Side-chain swaps in a nanobody against a DUF2922 domain-containing protein

The target is a DUF2922 domain-containing protein from Bacillales, with this sequence: MAKTLQLNFTTSAGKNVMLTVDEPREDMTPAEVEAAMQQIIASGVFGVEGAFLAASKGARIVERNVTDLEIR

The binder starts as this nanobody, numbered sequentially along its chain: EVQVVESGGGLVQPGGSLRLSCAASGFTFDKFNSLIAWYRQAPGNQHERVAIIIASGFKFYPDSVKGRFTISRDNAKNTGYLQMNSLKSEDTAVYYCARVEKDRSSGEWLHYWGQGTQVTVSS

Modelled complex:
């Protein structure tokens, strides 16, 4: 089952940016995710189009489940 | 003094693989306050970020290399790695490693770059 951690940010120019982490650890805590987002903002390495990431908007884990239906 | 040295570049055929290394010295590696990033620059182009690993171990890639490149690091050796698989001619570039560390005395984030290593993908 594929899981993706979505990290949502706002840039200094007011745009929304999402960074994704594939196959996140099952034992991650919200505190660990928050700390990672703060590092992402503070380090300044994730800027886009001349703007830097300025604030977190939230995080979510997305899991896609597929059930094949038996059809004739 | 802080030094960052890339290695592992070379000439490879399309579809091939290379493993780049990024060795650093002159600072104490702090797993809570450090990031490793790989960038590439082809002649006439802006540099492009191709991989980042942050302290928590989260890894980020642009769509151009996702699924083909893997960043990792060995904190004990103060070294980062970029495994590049399924290489294409458009991957030809000078690859730079950046070490990003929070300076303990000033609280500022400092960026240290190596001199680059050439990767050429050509049949």
């Amino acid at each position: 089952m594929a899981k993706t951690l979505q990290l949502n940010f706002t840039t200094s120019a007011g745009k929304n940016v999402m960074l994704t982490v594939d196959e996140p650890r099952e034992d991650m805590t919200p505190a660990e995710v928050e700390a990672a987002m703060q590092q992402i903002i503070a380090s300044g390495v994730f800027g886009v189009e001349g703007a830097f990431l300025a604030a977190s908007k939230g995080a979510r884990i997305v899991e896609r489940n597929v059930t094949d239906l038996e059809i004739r | 003094e802080v030094q960052v040295v890339e290695s592992g570049g070379g000439l490879v055929q399309p579809g091939g693989s290379l493993r780049l290394s990024c060795a650093a010295s002159g600072f104490t590696f702090d797993k809570f306050n450090s990031l490793i990033a790989w960038y590439r620059q082809a002649p006439g182009n802006q540099h492009e970020r191709v991989a980042i690993i942050i302290a928590s171990g989260f890894k980020f890639y642009p769509d151009s290399v996702k699924g083909r490149f893997t960043i990792s690091r060995d904190n004990a050796k103060n070294t980062g790695y970029l495994q590049m698989n399924s290489l294409k001619s458009e991957d030809t570039a000078v690859y730079y490693c950046a070490r990003v560390e929070k300076d303990r005395s000033s609280g500022e984030w400092l960026h240290y770059w190596g001199q680059g290593t050439q990767v050429t993908v050509s049949s």

Every structure and every verdict on binding here comes from computation, with no experimental measurement behind it.

1. With the starting design as our reference, we swap E to R at position 108, in CDR3, where the glutamate has no lasting contact with the target. The swap is predicted to be neutral, and the reference stays. The arginine finds no steady partner either, which probably explains why even a reversal of charge makes so little difference.

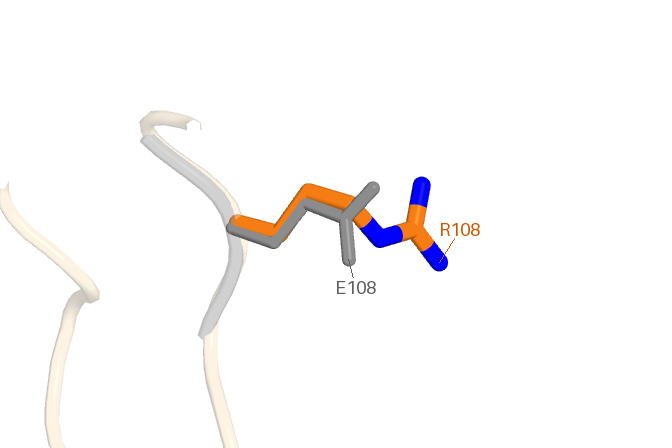
The E to R swap at binder position 108, with the old side chain gray and the new one orange; target residues, blue in close-ups, are too distant to appear here. Dashes in these pictures mark polar contacts in a single prediction; the text follows the consensus of the predictions, so the two can differ.

2. In CDR1, we swap L to F at position 35. The leucine rests against Q39 and S43 on a target helix. This mutant scores below the reference, and we set it aside. It cannot be placed on the target with confidence, so we have no new contacts to read. One possibility is that a rigid aromatic ring is too bulky for the space beside the helix.

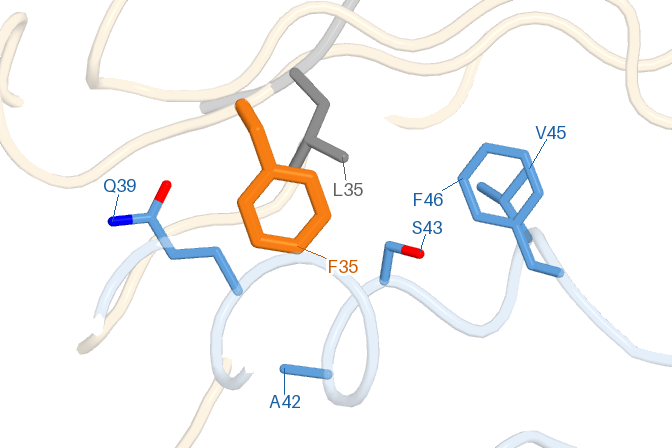
The L to F swap at binder position 35, with target residues Q39, A42, S43, V45 and F46.

3. Now take F to H at position 60, in CDR2. The phenylalanine lies among the target's strand residues L7, L19, T20 and V21, its helix residue I40 and its loop residue F46. Predicted affinity is lower, so the phenylalanine stays. No reliable bound arrangement emerges for this mutant. Histidine keeps a flat ring, but a smaller and more polar one, which plausibly suits these largely hydrophobic neighbours less well.

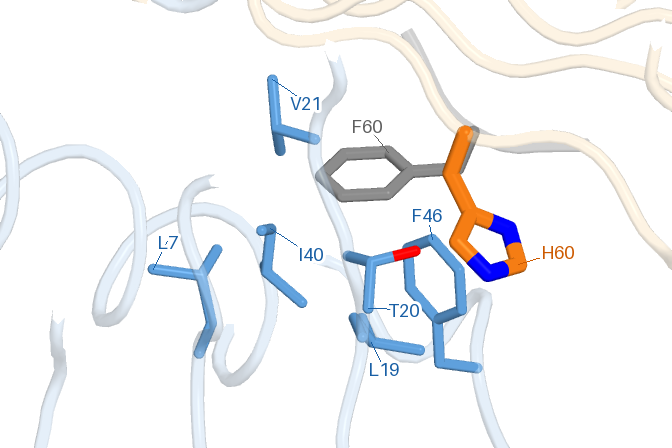
The F to H swap at binder position 60, among target residues L7, L19, T20, V21, I40 and F46.

4. Nearby in CDR2, we swap F to M at position 58. This ring touches the target's L5 and V21 in strands, M28 in a loop and A36 in a helix. The swap is predicted to be beneficial, and the mutant becomes the reference. Methionine keeps the contacts with target V21, M28 and A36, though not L5 in this model. The contacts alone do not explain the gain, but a flexible nonpolar chain may settle into this patch more comfortably than a ring.

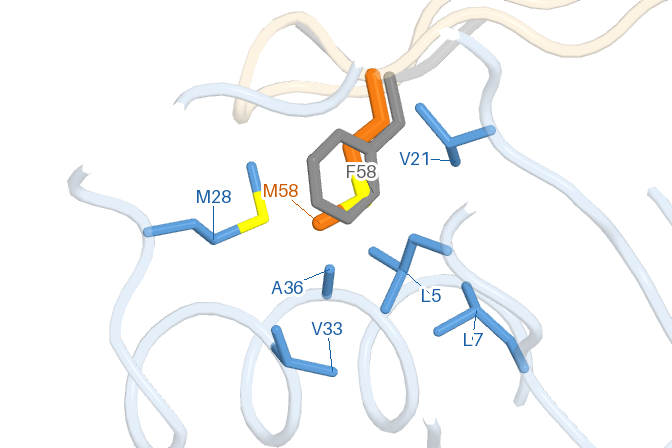
The F to M swap at binder position 58, with target residues L5, L7, V21, M28, V33 and A36.

5. Carrying M58 forward in the binder, we swap K to W at position 59. This CDR2 lysine only grazes T20 and V21 on a target strand. The mutant scores far below the reference and is dropped. Its placement on the target is uncertain, leaving the cause open. Tryptophan may crowd the strand or disturb the binder's M58 and F60 on either side, so a light contact need not mean there is room to spare.

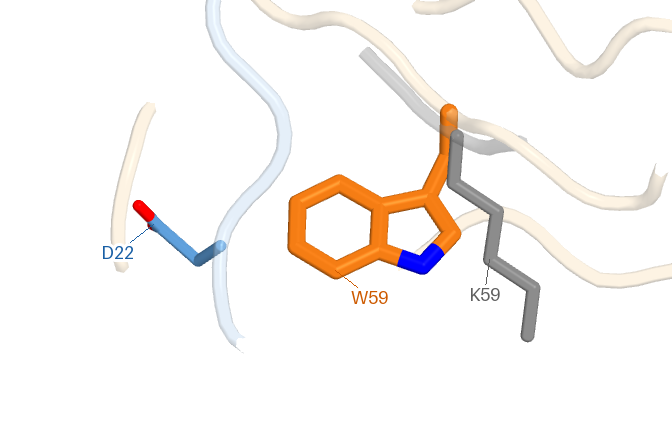
The K to W swap at binder position 59, with target residue D22.

6. Consider F to Y at position 60, which adds a hydroxyl to the ring that sits against target L7, L19, T20, V21, I40 and F46. The swap is predicted to be strongly deleterious, and we leave it behind. Of those partners, tyrosine retains only L19 and F46. Target Q39 also loses a hydrogen bond from the backbone of binder F32 and its contact with binder L35. A likely reading is that the hydrophobic site cannot accommodate the hydroxyl, and the binder shifts as a result.

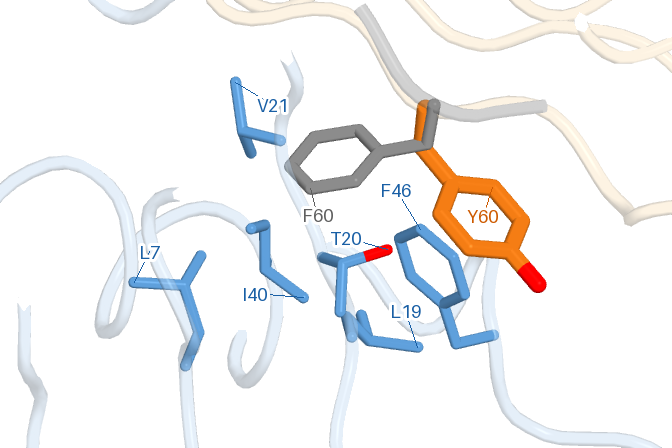
The F to Y swap at binder position 60, with target residues L7, L19, T20, V21, I40 and F46.

7. The next mutant has F to E at position 60, putting a carboxylate where the ring meets the target's strands, I40 and F46. Predicted affinity is much lower, and the reference is unchanged. There is no trustworthy model of this complex. Still, burying a charge among nonpolar side chains generally costs a great deal, because nothing replaces the water it gives up, and that probably applies here.

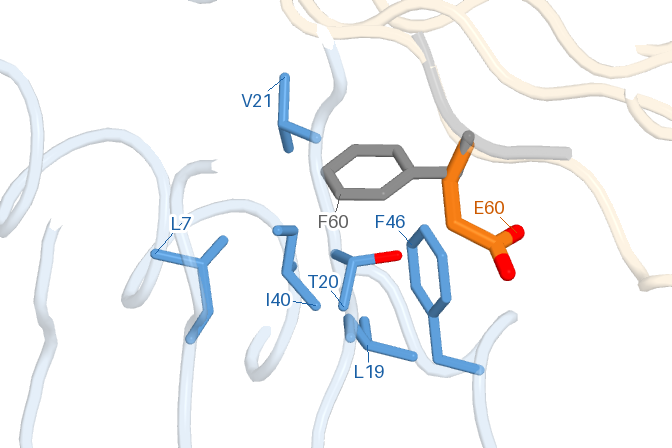
The F to E swap at binder position 60, among target residues L7, L19, T20, V21, I40 and F46.

8. With F to V at position 60, a small branched hydrocarbon replaces the ring that spans the target from L7 and L19 to I40 and F46. This is predicted to be harmful and is not kept. Valine reaches only target L19. The backbone of binder Y61 gains hydrogen bonding to target T20, while binder F32 loses its backbone bond to target Q39. Nonpolar character alone seems insufficient, and the new bonding apparently cannot make up for a poorly filled site.

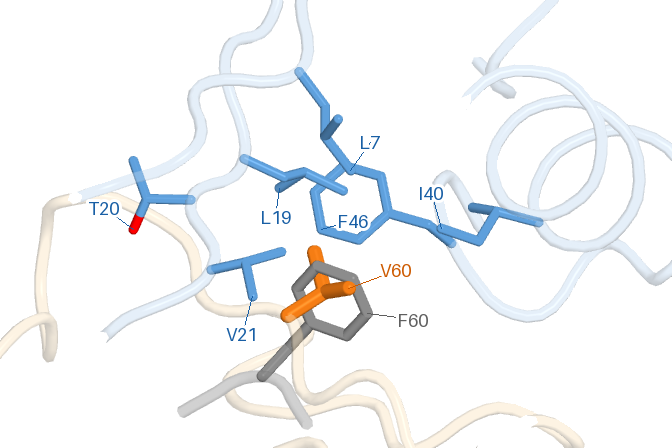
The F to V swap at binder position 60, with target residues L7, L19, T20, V21, I40 and F46.

9. Back in CDR1, we swap L to M at position 35. In the current reference, the leucine touches target Q39 and S43 as well as V45 in the adjoining loop. The swap is predicted to be harmless but brings no clear gain, so leucine stays. Methionine meets the same target residues, suggesting that one medium-sized nonpolar chain can stand in for another here.

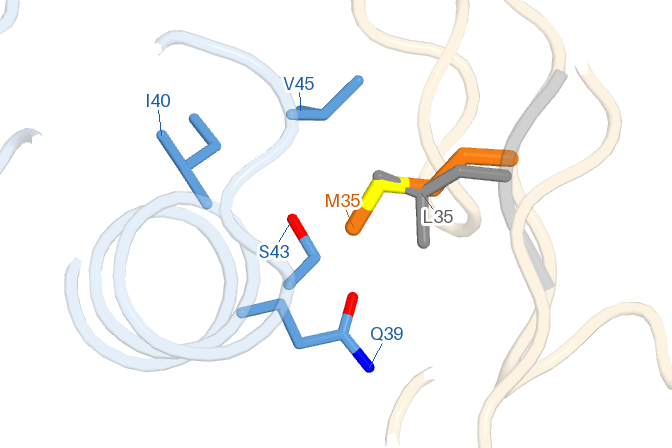
The L to M swap at binder position 35, beside target residues Q39, I40, S43 and V45.

10. Now try L to A at position 35, leaving a methyl group where leucine meets target Q39, S43 and V45. The mutant scores below the reference, which we retain. Alanine makes only glancing contact with target Q39 and V45 and no longer reaches S43. The larger side chain therefore appears to supply useful packing where the helix gives way to the loop.

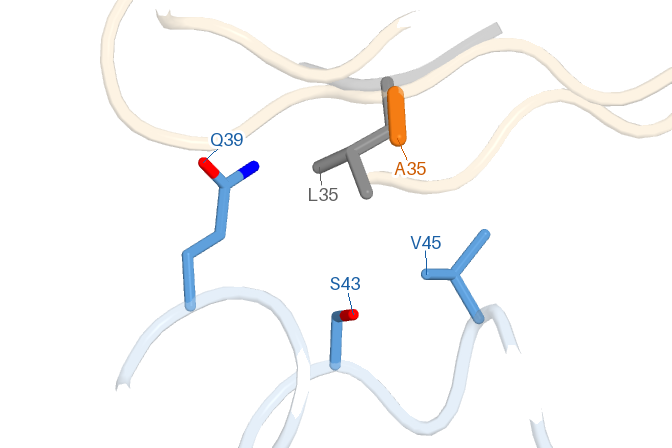
The L to A swap at binder position 35, beside target residues Q39, S43 and V45.

11. We revisit L to F at position 35, now in the binder carrying M58, where the leucine contacts target Q39, S43 and V45. Predicted affinity is far lower, and the swap is discarded. The ring touches target Q39 and S43 but not V45, which instead meets the binder's framework residues Y39 and R49. Meanwhile, binder F60 loses target T20, and binder W109 loses target S43. These scattered changes suggest that making room for the ring pushes the whole binder into a less favorable position.

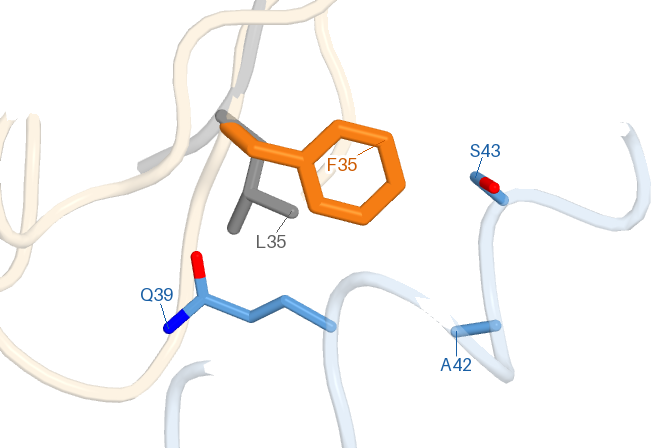
The L to F swap at binder position 35, with the old binder laid onto the new pose and target residues Q39, A42 and S43 drawn.

12. Next comes F to N at position 60, a short neutral amide in place of the ring that contacts target L7, L19, T20, V21, I40 and F46. The swap is predicted to be very harmful, so the reference stands. Asparagine forms a hydrogen bond to the backbone of target T20, but the ring's packing is gone. Target Q39 gains a bond from the backbone of binder S34 while losing its contacts with binder F32 and L35. The new polar contacts seem a poor trade for the buried hydrophobic surface.

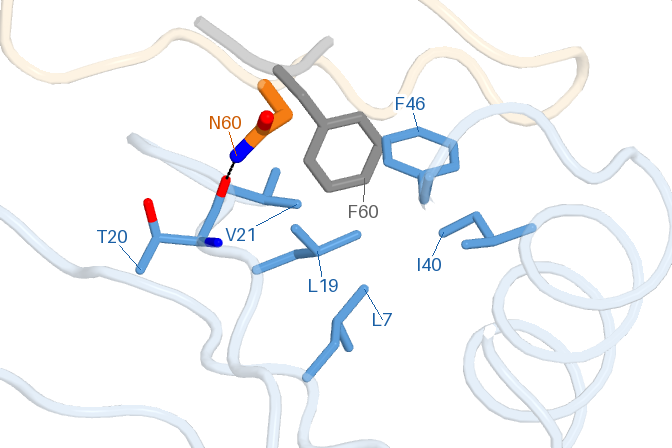
The F to N swap at binder position 60, among target residues L7, L19, T20, V21, I40 and F46.

13. What about F to M at position 60? A flexible, sulfur-containing chain replaces the ring between the target's strands, helix and loop. This mutant scores below the reference, and we keep phenylalanine. Methionine holds on to target L19, V21, I40 and F46 but misses L7 and T20. Its chemistry suits the site, yet it probably cannot fill the space as fully as a broad, flat ring.

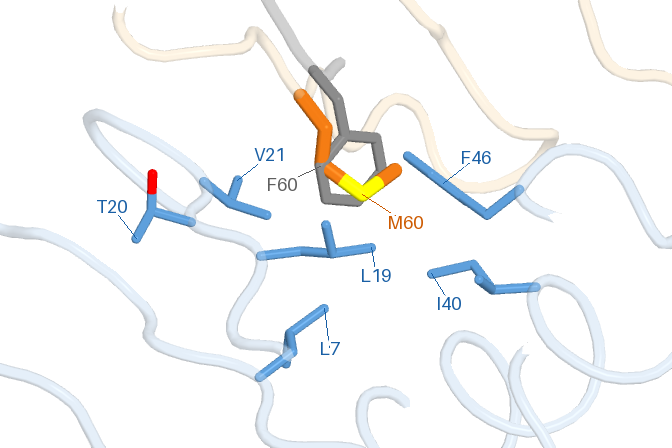
The F to M swap at binder position 60, with target residues L7, L19, T20, V21, I40 and F46.

14. We turn to M to V at position 58, where the methionine lies against target V21, M28 and A36. The swap is predicted to be deleterious, so methionine remains. Valine touches only target V21, and binder F60 loses its contact with target T20. Reach seems to matter here, since both phenylalanine and methionine extend to the target's M28 and A36, whereas valine stops short.

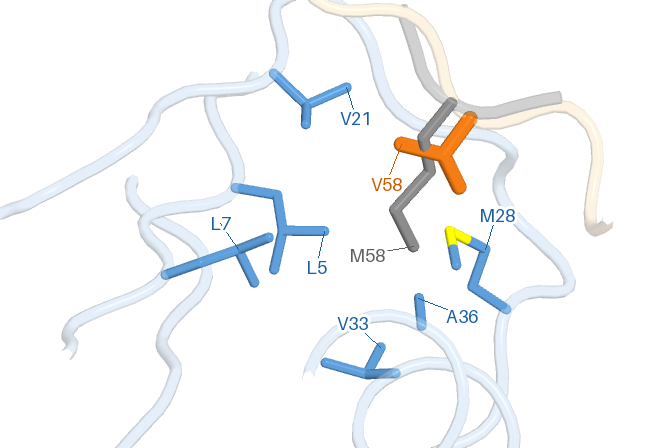
The M to V swap at binder position 58, with target residues L5, L7, V21, M28, V33 and A36.

15. Elsewhere in CDR2, we swap A to S at position 55. The alanine uses its backbone to form a hydrogen bond with target Q39. Predicted affinity is higher, and this mutant, carrying S55 and M58, becomes the reference. Serine preserves the backbone bond and adds a side-chain hydrogen bond to the same glutamine. The gain probably comes from a small hydroxyl reaching the target's amide without displacing anything useful.

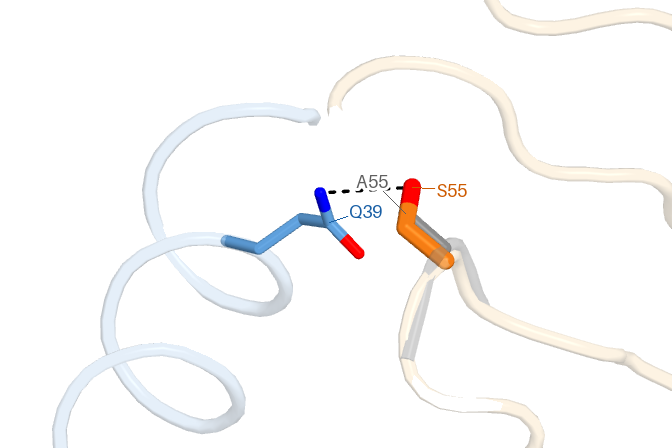
The A to S swap at binder position 55, beside target residue Q39.

16. From that reference, we swap S to T at position 106, a CDR3 site with no persistent target contact. Predicted affinity is about the same, and the swap is not carried forward. Threonine also stays clear of the target, so its extra methyl presumably has little to act on. Binder L35 picks up a contact with target S43 in this model, without evident benefit.

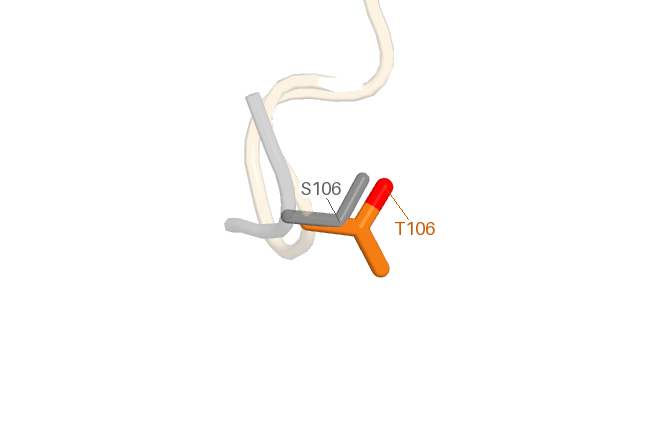
The S to T swap at binder position 106, with no target residue near enough to be drawn.

17. Now we swap S to Y at position 55, where serine bonds to target Q39 through both backbone and side chain. The mutant scores below the reference, and serine stays. Tyrosine leans against target Q39 but makes neither hydrogen bond, and binder F32 loses its backbone bond to that residue too. Binder I54 does gain a contact with target F46. Most likely, the large ring carries its hydroxyl too far out and upsets the close polar fit around the glutamine.

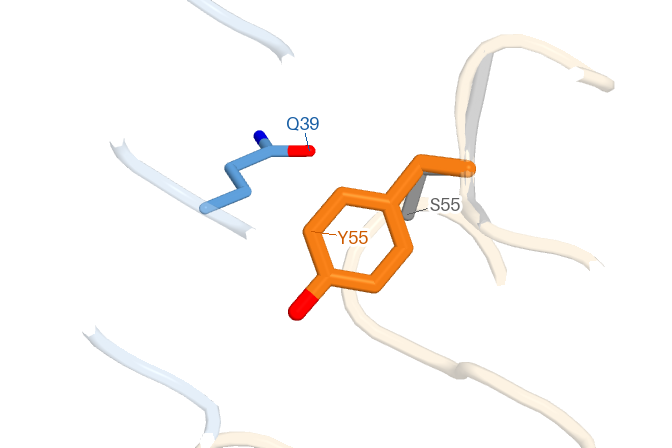
The S to Y swap at binder position 55, beside target residue Q39.

18. In CDR1, we swap L to I at position 35, where the leucine of this reference touches target Q39 and V45. The swap is predicted to be helpful, and the mutant becomes the reference. Isoleucine keeps the same partners, while binder M58 gains a contact with V33 in a target helix. The local contacts do not explain the improvement. Perhaps branching closer to the backbone lets a side chain of the same size seat the binder more snugly.

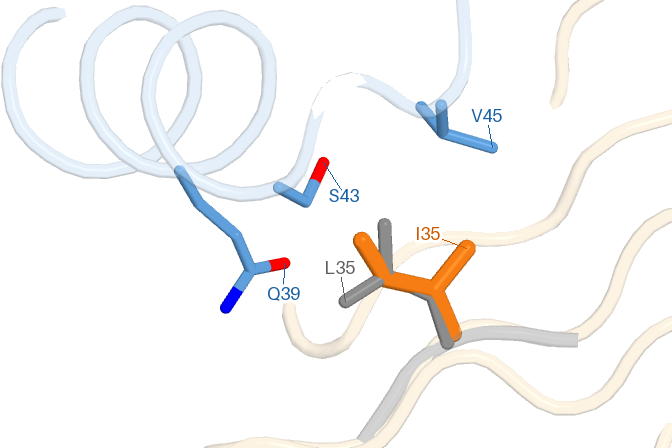
The L to I swap at binder position 35, with target residues Q39, S43 and V45.

The best design overall combines F to M at position 58, A to S at position 55 and L to I at position 35. Its predicted affinity is far higher than that of the starting nanobody, although the modelled interface is only moderately confident.

Its sequence is: EVQVVESGGGLVQPGGSLRLSCAASGFTFDKFNSIIAWYRQAPGNQHERVAIIISSGMKFYPDSVKGRFTISRDNAKNTGYLQMNSLKSEDTAVYYCARVEKDRSSGEWLHYWGQGTQVTVSS

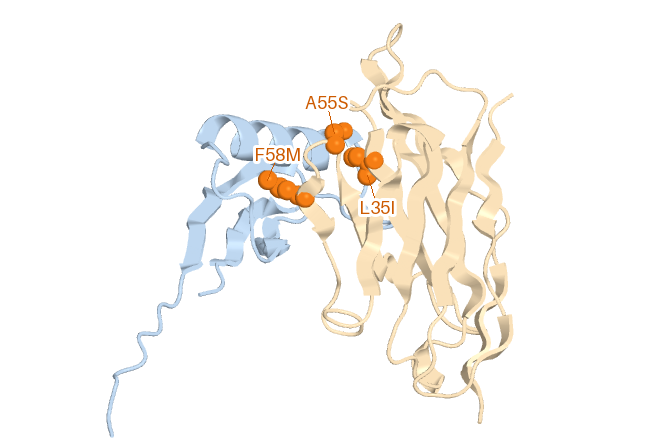
The whole final complex, with the target pale blue, the binder pale orange and the side chains that differ from the start shown as orange spheres.

So what does this target want from a binder? The predictions favor a hydrophobic CDR2 surface built around F60, whose ring meets target L7, L19, T20, V21, I40 and F46 and scores above every replacement tried. At binder position 58, they favor a long, flexible nonpolar chain, with methionine reaching target L5, V21, M28, V33 and A36 in the final model. Position 35 does best with a medium-sized aliphatic chain, particularly isoleucine, against target Q39 and V45. Position 55 does best with serine, which joins the backbone of binder F32 in hydrogen bonding to target Q39.

Other binder residues complete the modelled interface, though no swap tests their preferences. Binder R49 and I52 meet the target loop around F46, and binder I54 touches target A36 and I40. In CDR3, W109 lies along target Q39, A42 and S43, and the binder's H111 bonds to the backbone of that serine.

The predictions argue against polar, charged or smaller side chains at binder position 60, against shortening position 35 or 58, and against the bulky aromatics tried at positions 35, 55 and 59. The swaps at positions 106 and 108, away from the contact surface, offer no predicted gain. What the models favor is keeping the central phenylalanine and refining shape and hydrogen bonding around it.